# Designing an antibody Fv against a Frankiaceae transcriptional regulator

The target was a transcriptional regulatory protein from Frankiaceae, or possibly one domain of it. The binding site was a mostly helical surface with adjoining loops, mixing aromatic, aliphatic and charged side chains.

Target sequence: MAAHAGFAERTFAGPTVDVDRVAWQVLVDGRPVDLTYLEFEVLDYLVRHPGRVHSREELLREVWRQDPGELGASAPRTVDVMITRLRRKLGLQHRDRIETVRRVGYRYRPAAGDPRRSHRPSTL

Starting Fv: VH: QITLKESGPTLVKPTQTLTLTCTFSGFTLTTSNVPVSWIRQPPGKALEWLALINGNDMKHNNPSLKSRLTVTKDTSKNQVVLTMTNMDPVDTATYYCARLILGIGLLYWGQGTLVTVSS VL: DIQMTQSPSSLSTSVGDRVTITCRASQGIDDSLAWYQQKPGKAPKLLIYEADILLSGVASRFSGSGSGTDFTFTISSLQPEDVATYFCQQVYDFSFTFGQGTKLEIK

Predicted starting complex, target first:
Amino acid sequence: MAAHAGFAERTFAGPTVDVDRVAWQVLVDGRPVDLTYLEFEVLDYLVRHPGRVHSREELLREVWRQDPGELGASAPRTVDVMITRLRRKLGLQHRDRIETVRRVGYRYRPAAGDPRRSHRPSTL
Amino acid sequence: QITLKESGPTLVKPTQTLTLTCTFSGFTLTTSNVPVSWIRQPPGKALEWLALINGNDMKHNNPSLKSRLTVTKDTSKNQVVLTMTNMDPVDTATYYCARLILGIGLLYWGQGTLVTVSS
Amino acid sequence: DIQMTQSPSSLSTSVGDRVTITCRASQGIDDSLAWYQQKPGKAPKLLIYEADILLSGVASRFSGSGSGTDFTFTISSLQPEDVATYFCQQVYDFSFTFGQGTKLEIK
């Protein structure tokens, strides 16, 4: 459920997935991608914790904001479906950034060559 | 033990503004991204989704009614408020608030309140 | 808005019978469909989400299937307590459209 479509064109510096929670916008290689509200929340959560493996239960609790036990025994499949939708929307070049860690969960691998931004405005 | 309860007038005259309050417990809107939604049901008819609001102040109104609907929140009181202007007898319905889990559905419902619009 | 067409509008059948209710979306909604049960004078109760996932505590005689535009809700063996009106709802976009409902009665 996409909530709004505010975005700004940016100078493109290479293959990127760029999540902007303030603008409620995702750019993949500089182009806006139309995510539902929940897709945005899942991607944002993964991107904000790069390299960390998140269990399906953790994602249900932290993103869906619901105790997994109340959602029934098949609730982890809801997470798998969401990840599949996200991978499709990220496209062939970026869908492998969301990695499956077999029997554990999912993690986000940041783009190589997209250095971490500093805490200061800079000429970098 | 998530609960929600609707409160407000049960009788409204045509052209008046309806204000309904949803008071909830077992969750908050201050630190979580948890939508609360309004739904109505005319007697003997289908459910109609009206609006939602979450803790990040994301709001959506049913497009067919959006100029008549306002949804606000009071996070300190665990309340969400629906305002619907220019009421008409066709707006007679039971009004529900419910906790929406995005991508899943309306898991926790209030008991509903019947609002009758009559001269 | 995504239109949800539910059928039949009413159904009368016997205890123990298999009940089938269908819901069709006017456009693809993947598996973003919920089924609700509503008894007279009560709020609706979510039974099934994502087309085929039962909520905790929902009896196993209830099931759902389908994806895309065509969805089916099934009660494998109707019980007296299943007398209710049933609604589908798409939760794919922010119109959150309900079907018009199916009133289920026992002969």

Residues are numbered sequentially along each chain, not by an antibody scheme. Every structure and every effect on binding described here was computed, not measured.

In the starting model, the heavy chain met target Tyr37, Glu41 and the stretch from Trp64 to Leu71. The light chain reached from target Glu70 to Arg85.

## Heavy Val34Ser and light Leu55Gln

Heavy Val34, in CDR-H1, grazed target Arg65, while light Leu55, in CDR-L2, rested against target Leu71. The mutant was predicted to bind far more weakly, so the start remained the working design. No reliable pose emerged. Making two nonpolar side chains polar may have cost packing, but their effects could not be separated.

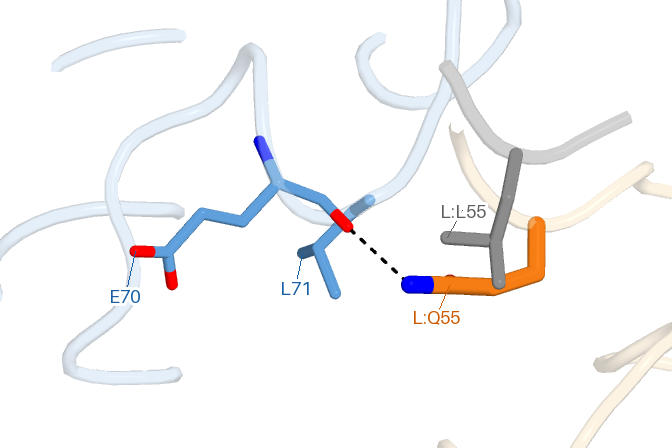
Light Leu55Gln near target Glu70 and Leu71, with the old side chain gray, the new one orange and target residues blue. Throughout, dashed lines are the polar contacts of just the one model drawn; a bond that most other predictions lack is treated as absent in the text.

## Heavy Ile101Arg

In CDR-H3, heavy Ile101 lay against target Trp64 and Gln66. With arginine there, the modelled interface deteriorated sharply, and the change was dropped. The Fv could not be placed with confidence. A long, charged side chain was probably a poor substitute for a compact hydrocarbon beside the tryptophan ring.

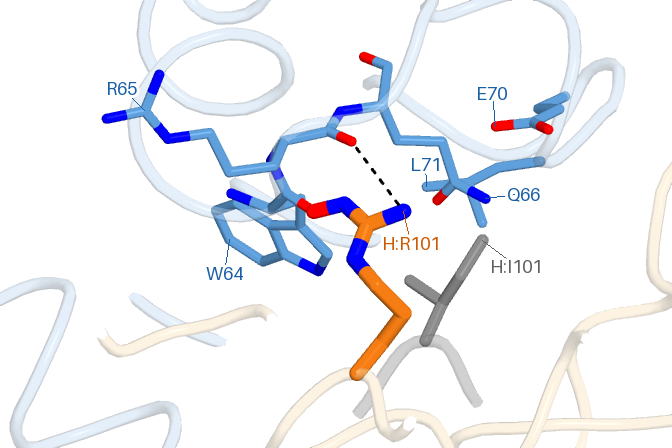
Heavy Ile101Arg beside target Trp64, Arg65 and Gln66.

## Heavy Arg99Asn and heavy Gly103Glu

Heavy Arg99 hydrogen-bonded to the backbone of target Arg65, and heavy Gly103 just brushed target Leu38. The modelled interaction became much weaker, and neither change was kept. The new contacts were too uncertain to read. Asparagine may have been too short to reach the backbone, or glutamate may have brought unwelcome bulk and charge near the leucine.

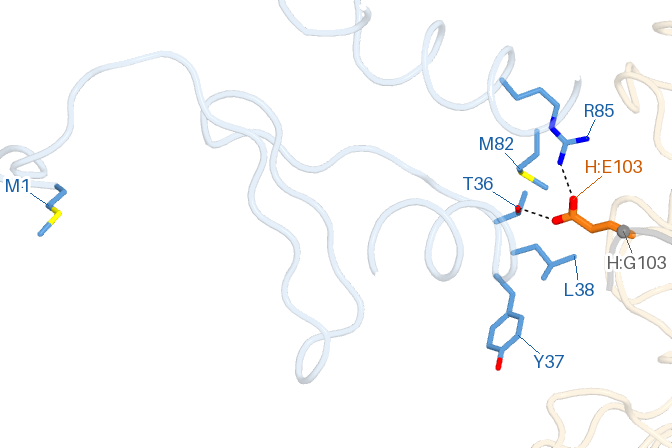
Heavy Gly103Glu with target Thr36, Tyr37, Leu38 and Arg85.

## Light Tyr49Gln and light Leu54Met

Light Tyr49, a framework residue, packed against target Leu71 and hydrogen-bonded to its backbone. Light Leu54 only skimmed target Leu71 and Gly72. Predicted binding was far weaker, and the pair was discarded. No dependable pose was found. Losing the tyrosine ring was a plausible cause, although the methionine could not be ruled out.

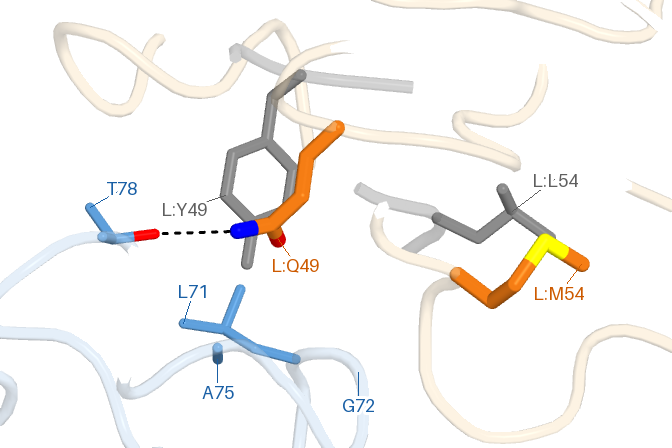
Light Tyr49Gln and Leu54Met near target Leu71, Gly72 and Thr78.

## Heavy Arg99Leu

This mutant replaced only heavy Arg99, the hydrogen-bond partner of the target Arg65 backbone. It was predicted to bind much more weakly, leaving the working design unchanged. Its placement on the target was uncertain. A leucine side chain cannot donate a hydrogen bond, which suggested that arginine's long, polar reach mattered.

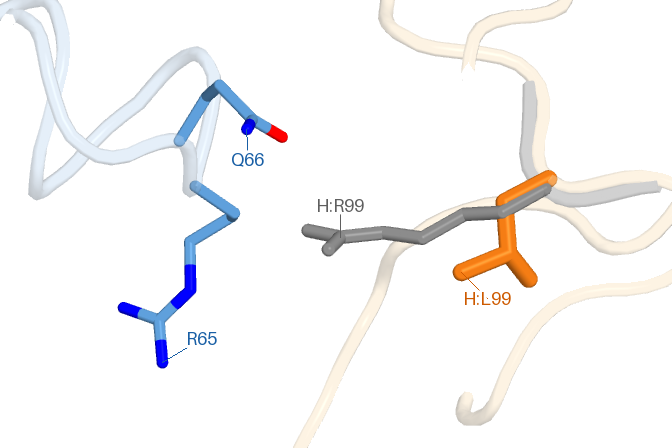
Heavy Arg99Leu, laid onto the earlier design's pose, beside target Arg65 and Gln66.

## Heavy Thr31His and heavy Pro35Phe

In CDR-H1, heavy Thr31 made marginal contact with target Arg65, and heavy Pro35 had no consistent partner. The modelled interface improved greatly, and this mutant became the working design.

Heavy His31 now packed against target Arg65, and heavy Phe35 against target Tyr37. The backbone of heavy Ser32 also gained a hydrogen bond to that tyrosine, and heavy Tyr108 settled against target Glu70. Flat rings pack well with both guanidinium groups and other rings, so the pair probably filled underused space. Neither change could be credited alone.

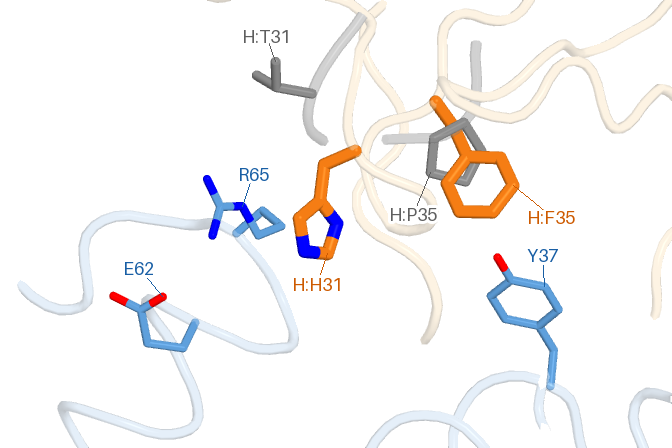
Heavy Thr31His and Pro35Phe with target Tyr37, Glu62 and Arg65.

## Heavy Arg99Trp

In the new working design, heavy Arg99 still bonded to the backbone of target Arg65. Tryptophan made the modelled interaction weaker and was not retained. Its ring lay against target Gln66, but the backbone bond was gone. Heavy Asn33 and Tyr108 lost their hydrogen bonds to target Glu41 and Gln66, respectively, and heavy Ile101 left target Trp64. Bulk apparently could not replace arginine's polar contact.

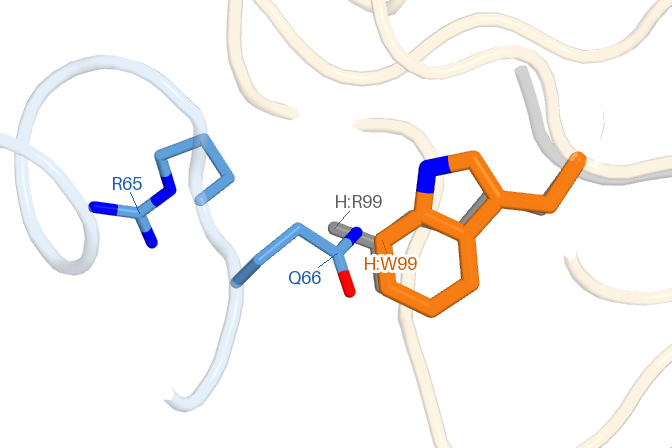
Heavy Arg99Trp next to target Arg65 and Gln66.

## Heavy Leu102Tyr and light Tyr49Asn

Heavy Leu102 sat against target Tyr37, and light Tyr49 against target Leu71. The mutant was predicted to bind far more weakly and was set aside.

Heavy Tyr102 reached both target Tyr37 and Leu38, whereas light Asn49 only grazed target Thr78. Heavy Asn33 lost its hydrogen bond to target Glu41. The missing light-chain ring, crowding by the new heavy-chain ring, or both may have been responsible.

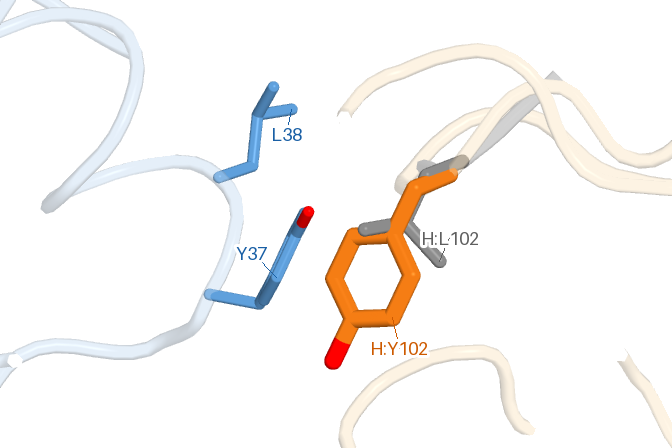
Heavy Leu102Tyr beside target Tyr37 and Leu38.

## Light Glu50Asp and light Leu55Arg

Light Glu50 had no persistent contact in the working design, while light Leu55 packed against target Leu71. Predicted binding stayed about the same, and the changes were not adopted.

Light Asp50 hydrogen-bonded to target Thr78, but light Arg55 only skirted target Glu70, Leu71 and Gly72. Heavy Tyr108 also let go of target Glu70. The gains and losses may have cancelled.

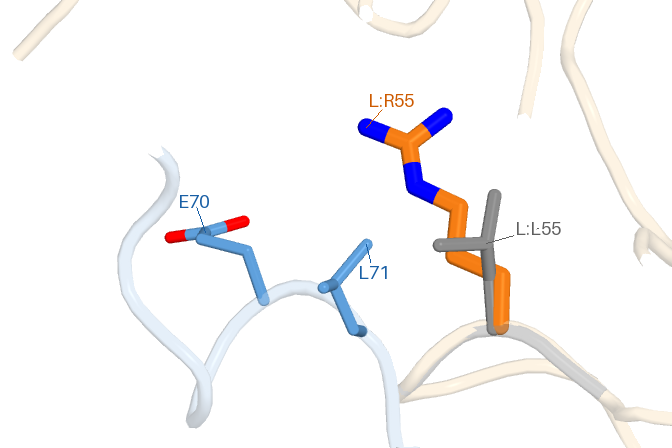
Light Leu55Arg near target Glu70 and Leu71.

## Heavy Asn33Asp and heavy Leu102Phe

Heavy Asn33 hydrogen-bonded to target Glu41 and the backbone of target Val63, and heavy Leu102 touched target Tyr37. The modelled interface deteriorated severely, so the working design stood.

Heavy Asp33 bonded to target Tyr37 instead and placed a negative charge close to target Glu41. Heavy Phe102 still packed against the tyrosine. Swapping a hydrogen-bond donor for a repelling carboxylate was a likely cause, though the larger side chain at heavy 102 may have contributed.

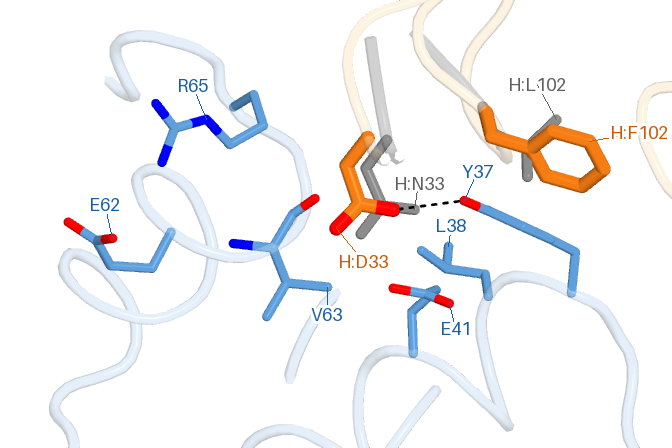
Heavy Asn33Asp and Leu102Phe with target Tyr37, Glu41, Val63 and Arg65.

## Heavy Ser32Gly and heavy Ile101Tyr

Heavy Ser32 bonded through its backbone to target Tyr37, and heavy Ile101 nestled against target Trp64 and Gln66. The modelled interaction got much weaker, and both changes were dropped.

Heavy Gly32 kept the backbone bond. Heavy Tyr101 met target Arg65 and Gln66 and hydrogen-bonded to Glu70, but no longer packed against Trp64. As with arginine, a larger, more polar residue seemed to fit poorly there, although glycine may also have loosened CDR-H1.

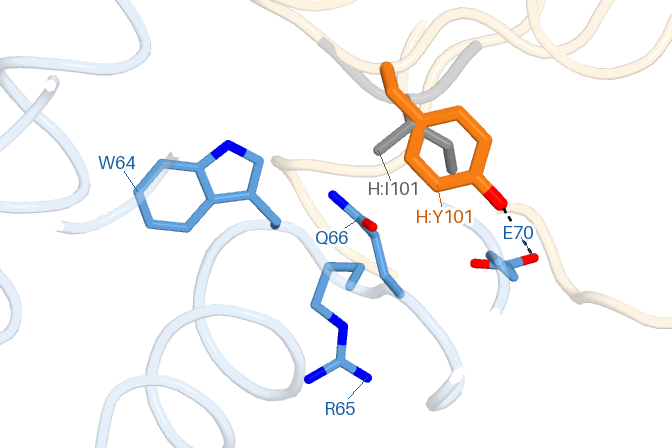
Heavy Ile101Tyr among target Trp64, Arg65, Gln66 and Glu70.

## Heavy Leu106Phe

Heavy Leu106, in CDR-H3, had no stable contact with the target. Predicted binding was essentially unchanged, and leucine stayed. Phenylalanine found no partner either, although heavy Leu102 gained packing against target Leu38. The position probably lay too far from the target to matter much.

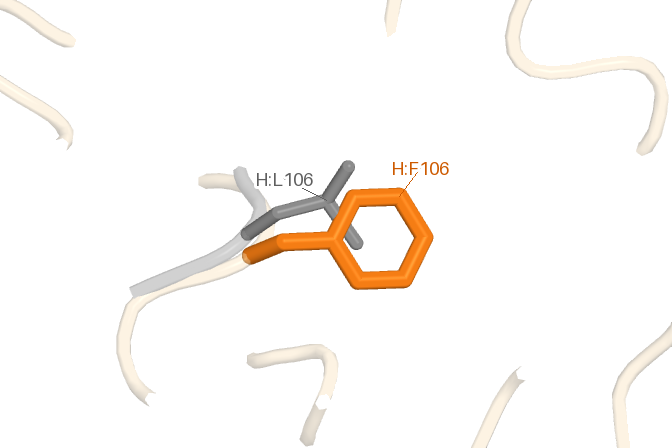
Heavy Leu106Phe, with no target residue close enough to be drawn.

## Heavy Tyr108Met and light Tyr49Ser

Heavy Tyr108 hydrogen-bonded to target Gln66 and Glu70, and light Tyr49 leaned on target Leu71. This mutant was predicted to bind more weakly and was not carried forward.

Heavy Met108 scarcely reached either partner, and light Ser49 had no lasting contact. A new hydrogen bond from light Glu50 to target Thr78 apparently did not compensate. Losing either tyrosine could have explained the decline.

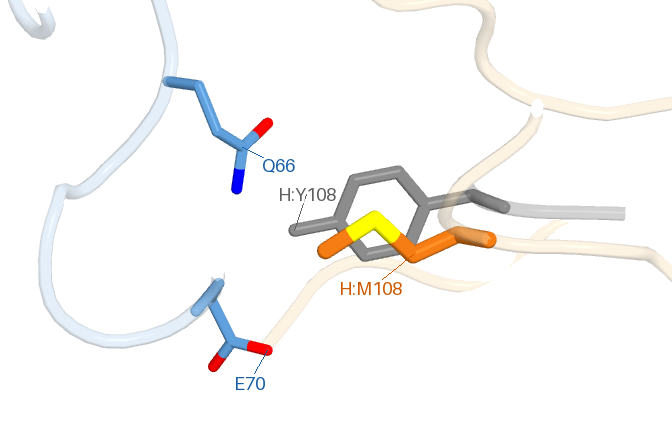
Heavy Tyr108Met near target Gln66 and Glu70.

## Heavy His31Asn and light Asp31Ser

Heavy His31 lay against target Arg65, while light Asp31, in CDR-L1, by now only brushed target Arg85. The modelled interaction held about level, and the working design was kept.

Heavy Asn31 preserved the packing, and light Ser31 hydrogen-bonded to target Arg85. Heavy Ile104 gained contact with target Thr78 as heavy Tyr108 lost target Glu70. A ring at heavy 31 therefore seemed dispensable, at least in this pairing.

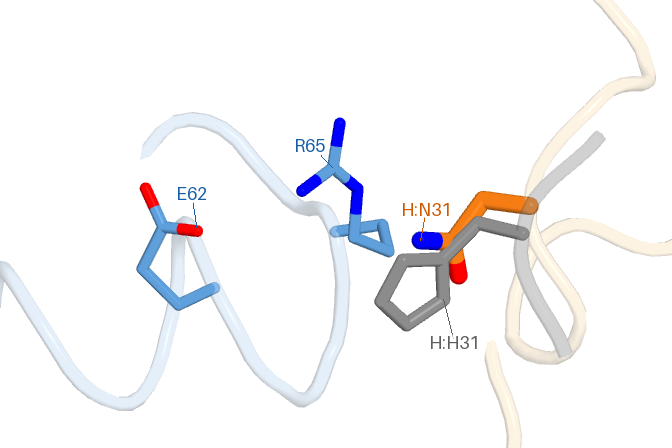
Heavy His31Asn beside target Glu62 and Arg65.

## Light Asp52Glu

Light Asp52 formed a salt bridge with target Arg77. Lengthening it left predicted binding much as it was, so aspartate remained. Glutamate kept the bridge and added packing against the same arginine, suggesting that this flexible partner accommodated either acid.

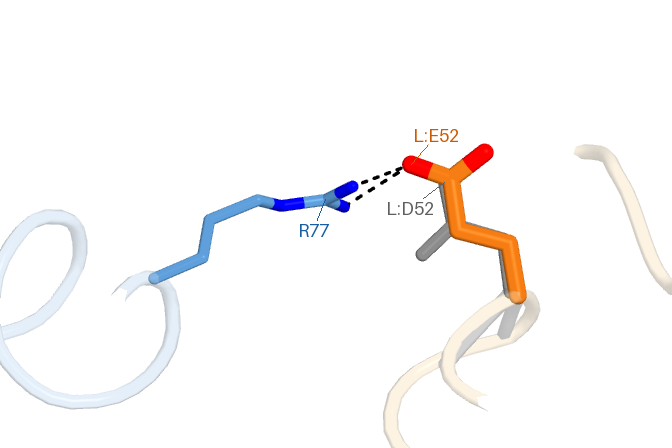
Light Asp52Glu with target Arg77.

## Heavy Ser32Arg

Heavy Ser32 engaged the target through a backbone hydrogen bond to Tyr37. The arginine mutant was predicted to bind more tightly and became the working design.

Heavy Arg32 kept that bond, formed a salt bridge with target Glu41 and packed against both Glu41 and target Arg21. These gains probably outweighed repulsion between the arginines. Elsewhere, heavy Ile104, light Leu54 and light Tyr92 picked up target Thr78, Ser74 and Thr36, respectively. Heavy Tyr108 left target Glu70, and light Tyr49 left target Leu71.

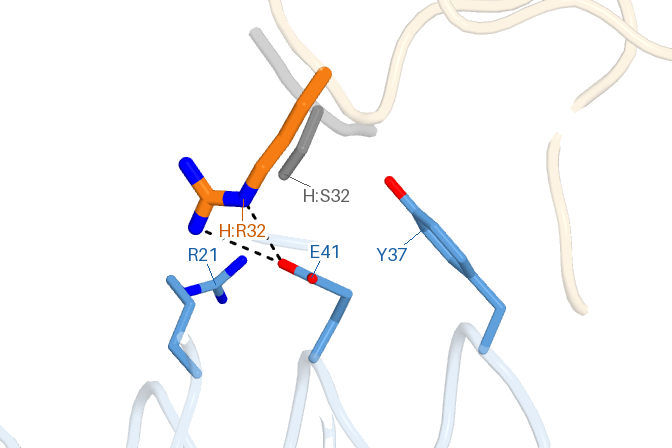
Heavy Ser32Arg with target Arg21, Tyr37 and Glu41.

## Heavy Asn33Ile

Heavy Asn33 now hydrogen-bonded to target Tyr37, Glu41 and the Val63 backbone. With isoleucine, the modelled interface deteriorated, and asparagine was retained. Heavy Ile33 packed against target Tyr37, Glu41 and Arg65 but made none of those bonds, and heavy Ile101 lost contact with target Trp64. Like the aspartate mutant, this suggested that the position called for a hydrogen-bond donor.

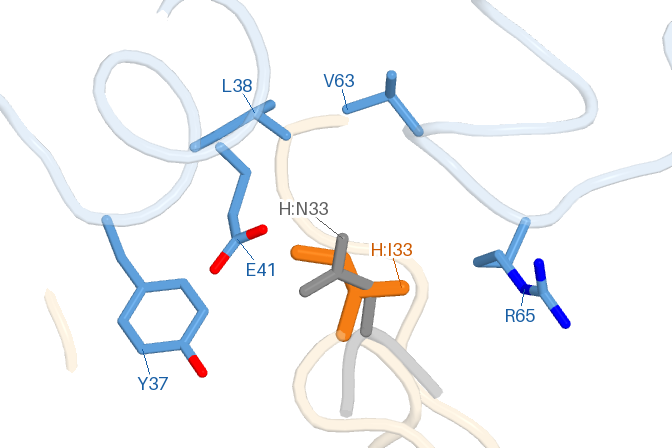
Heavy Asn33Ile among target Tyr37, Glu41, Val63 and Arg65.

## The resulting design

The best design carried heavy Thr31His, Ser32Arg and Pro35Phe, all in CDR-H1. It was predicted to bind far more tightly than the start, with a confidently modelled interface.

Final Fv: VH: QITLKESGPTLVKPTQTLTLTCTFSGFTLTHRNVFVSWIRQPPGKALEWLALINGNDMKHNNPSLKSRLTVTKDTSKNQVVLTMTNMDPVDTATYYCARLILGIGLLYWGQGTLVTVSS VL: DIQMTQSPSSLSTSVGDRVTITCRASQGIDDSLAWYQQKPGKAPKLLIYEADILLSGVASRFSGSGSGTDFTFTISSLQPEDVATYFCQQVYDFSFTFGQGTKLEIK

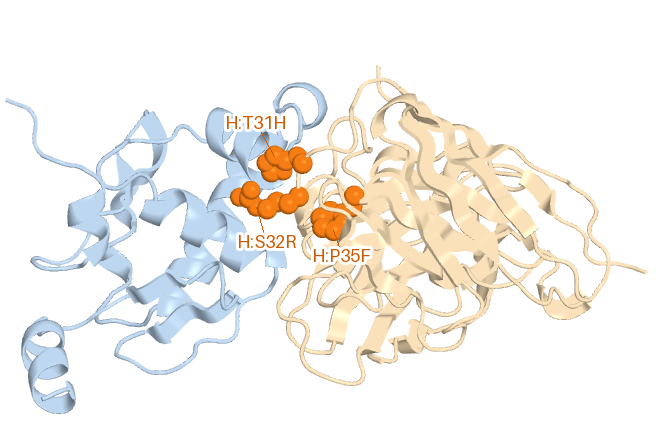
The whole final complex, with the target pale blue, the binder pale orange and side chains that differ from the start as orange spheres.

## What this target wants from a binder

In CDR-H1, the predictions favored arginine at heavy 32 and a hydrogen-bonding amide at heavy 33, both facing target Glu41. They also favored phenylalanine at heavy 35 against target Tyr37, together with histidine or perhaps asparagine at heavy 31 against target Arg65.

In CDR-H3, they favored heavy Arg99 reaching the target Arg65 backbone and compact, nonpolar heavy Ile101 beside target Trp64. Heavy Leu102 on target Tyr37, heavy Tyr108 at target Gln66 and light Tyr49 near target Leu71 and Thr78 also looked worth keeping, though only paired changes tested them. Either acid at light 52 suited target Arg77.

The predictions argued against replacing heavy Arg99, putting a large polar residue at heavy 101, or making heavy 33 acidic or purely hydrophobic. At heavy 33 and 99, new packing did not make up for lost hydrogen bonds in the models.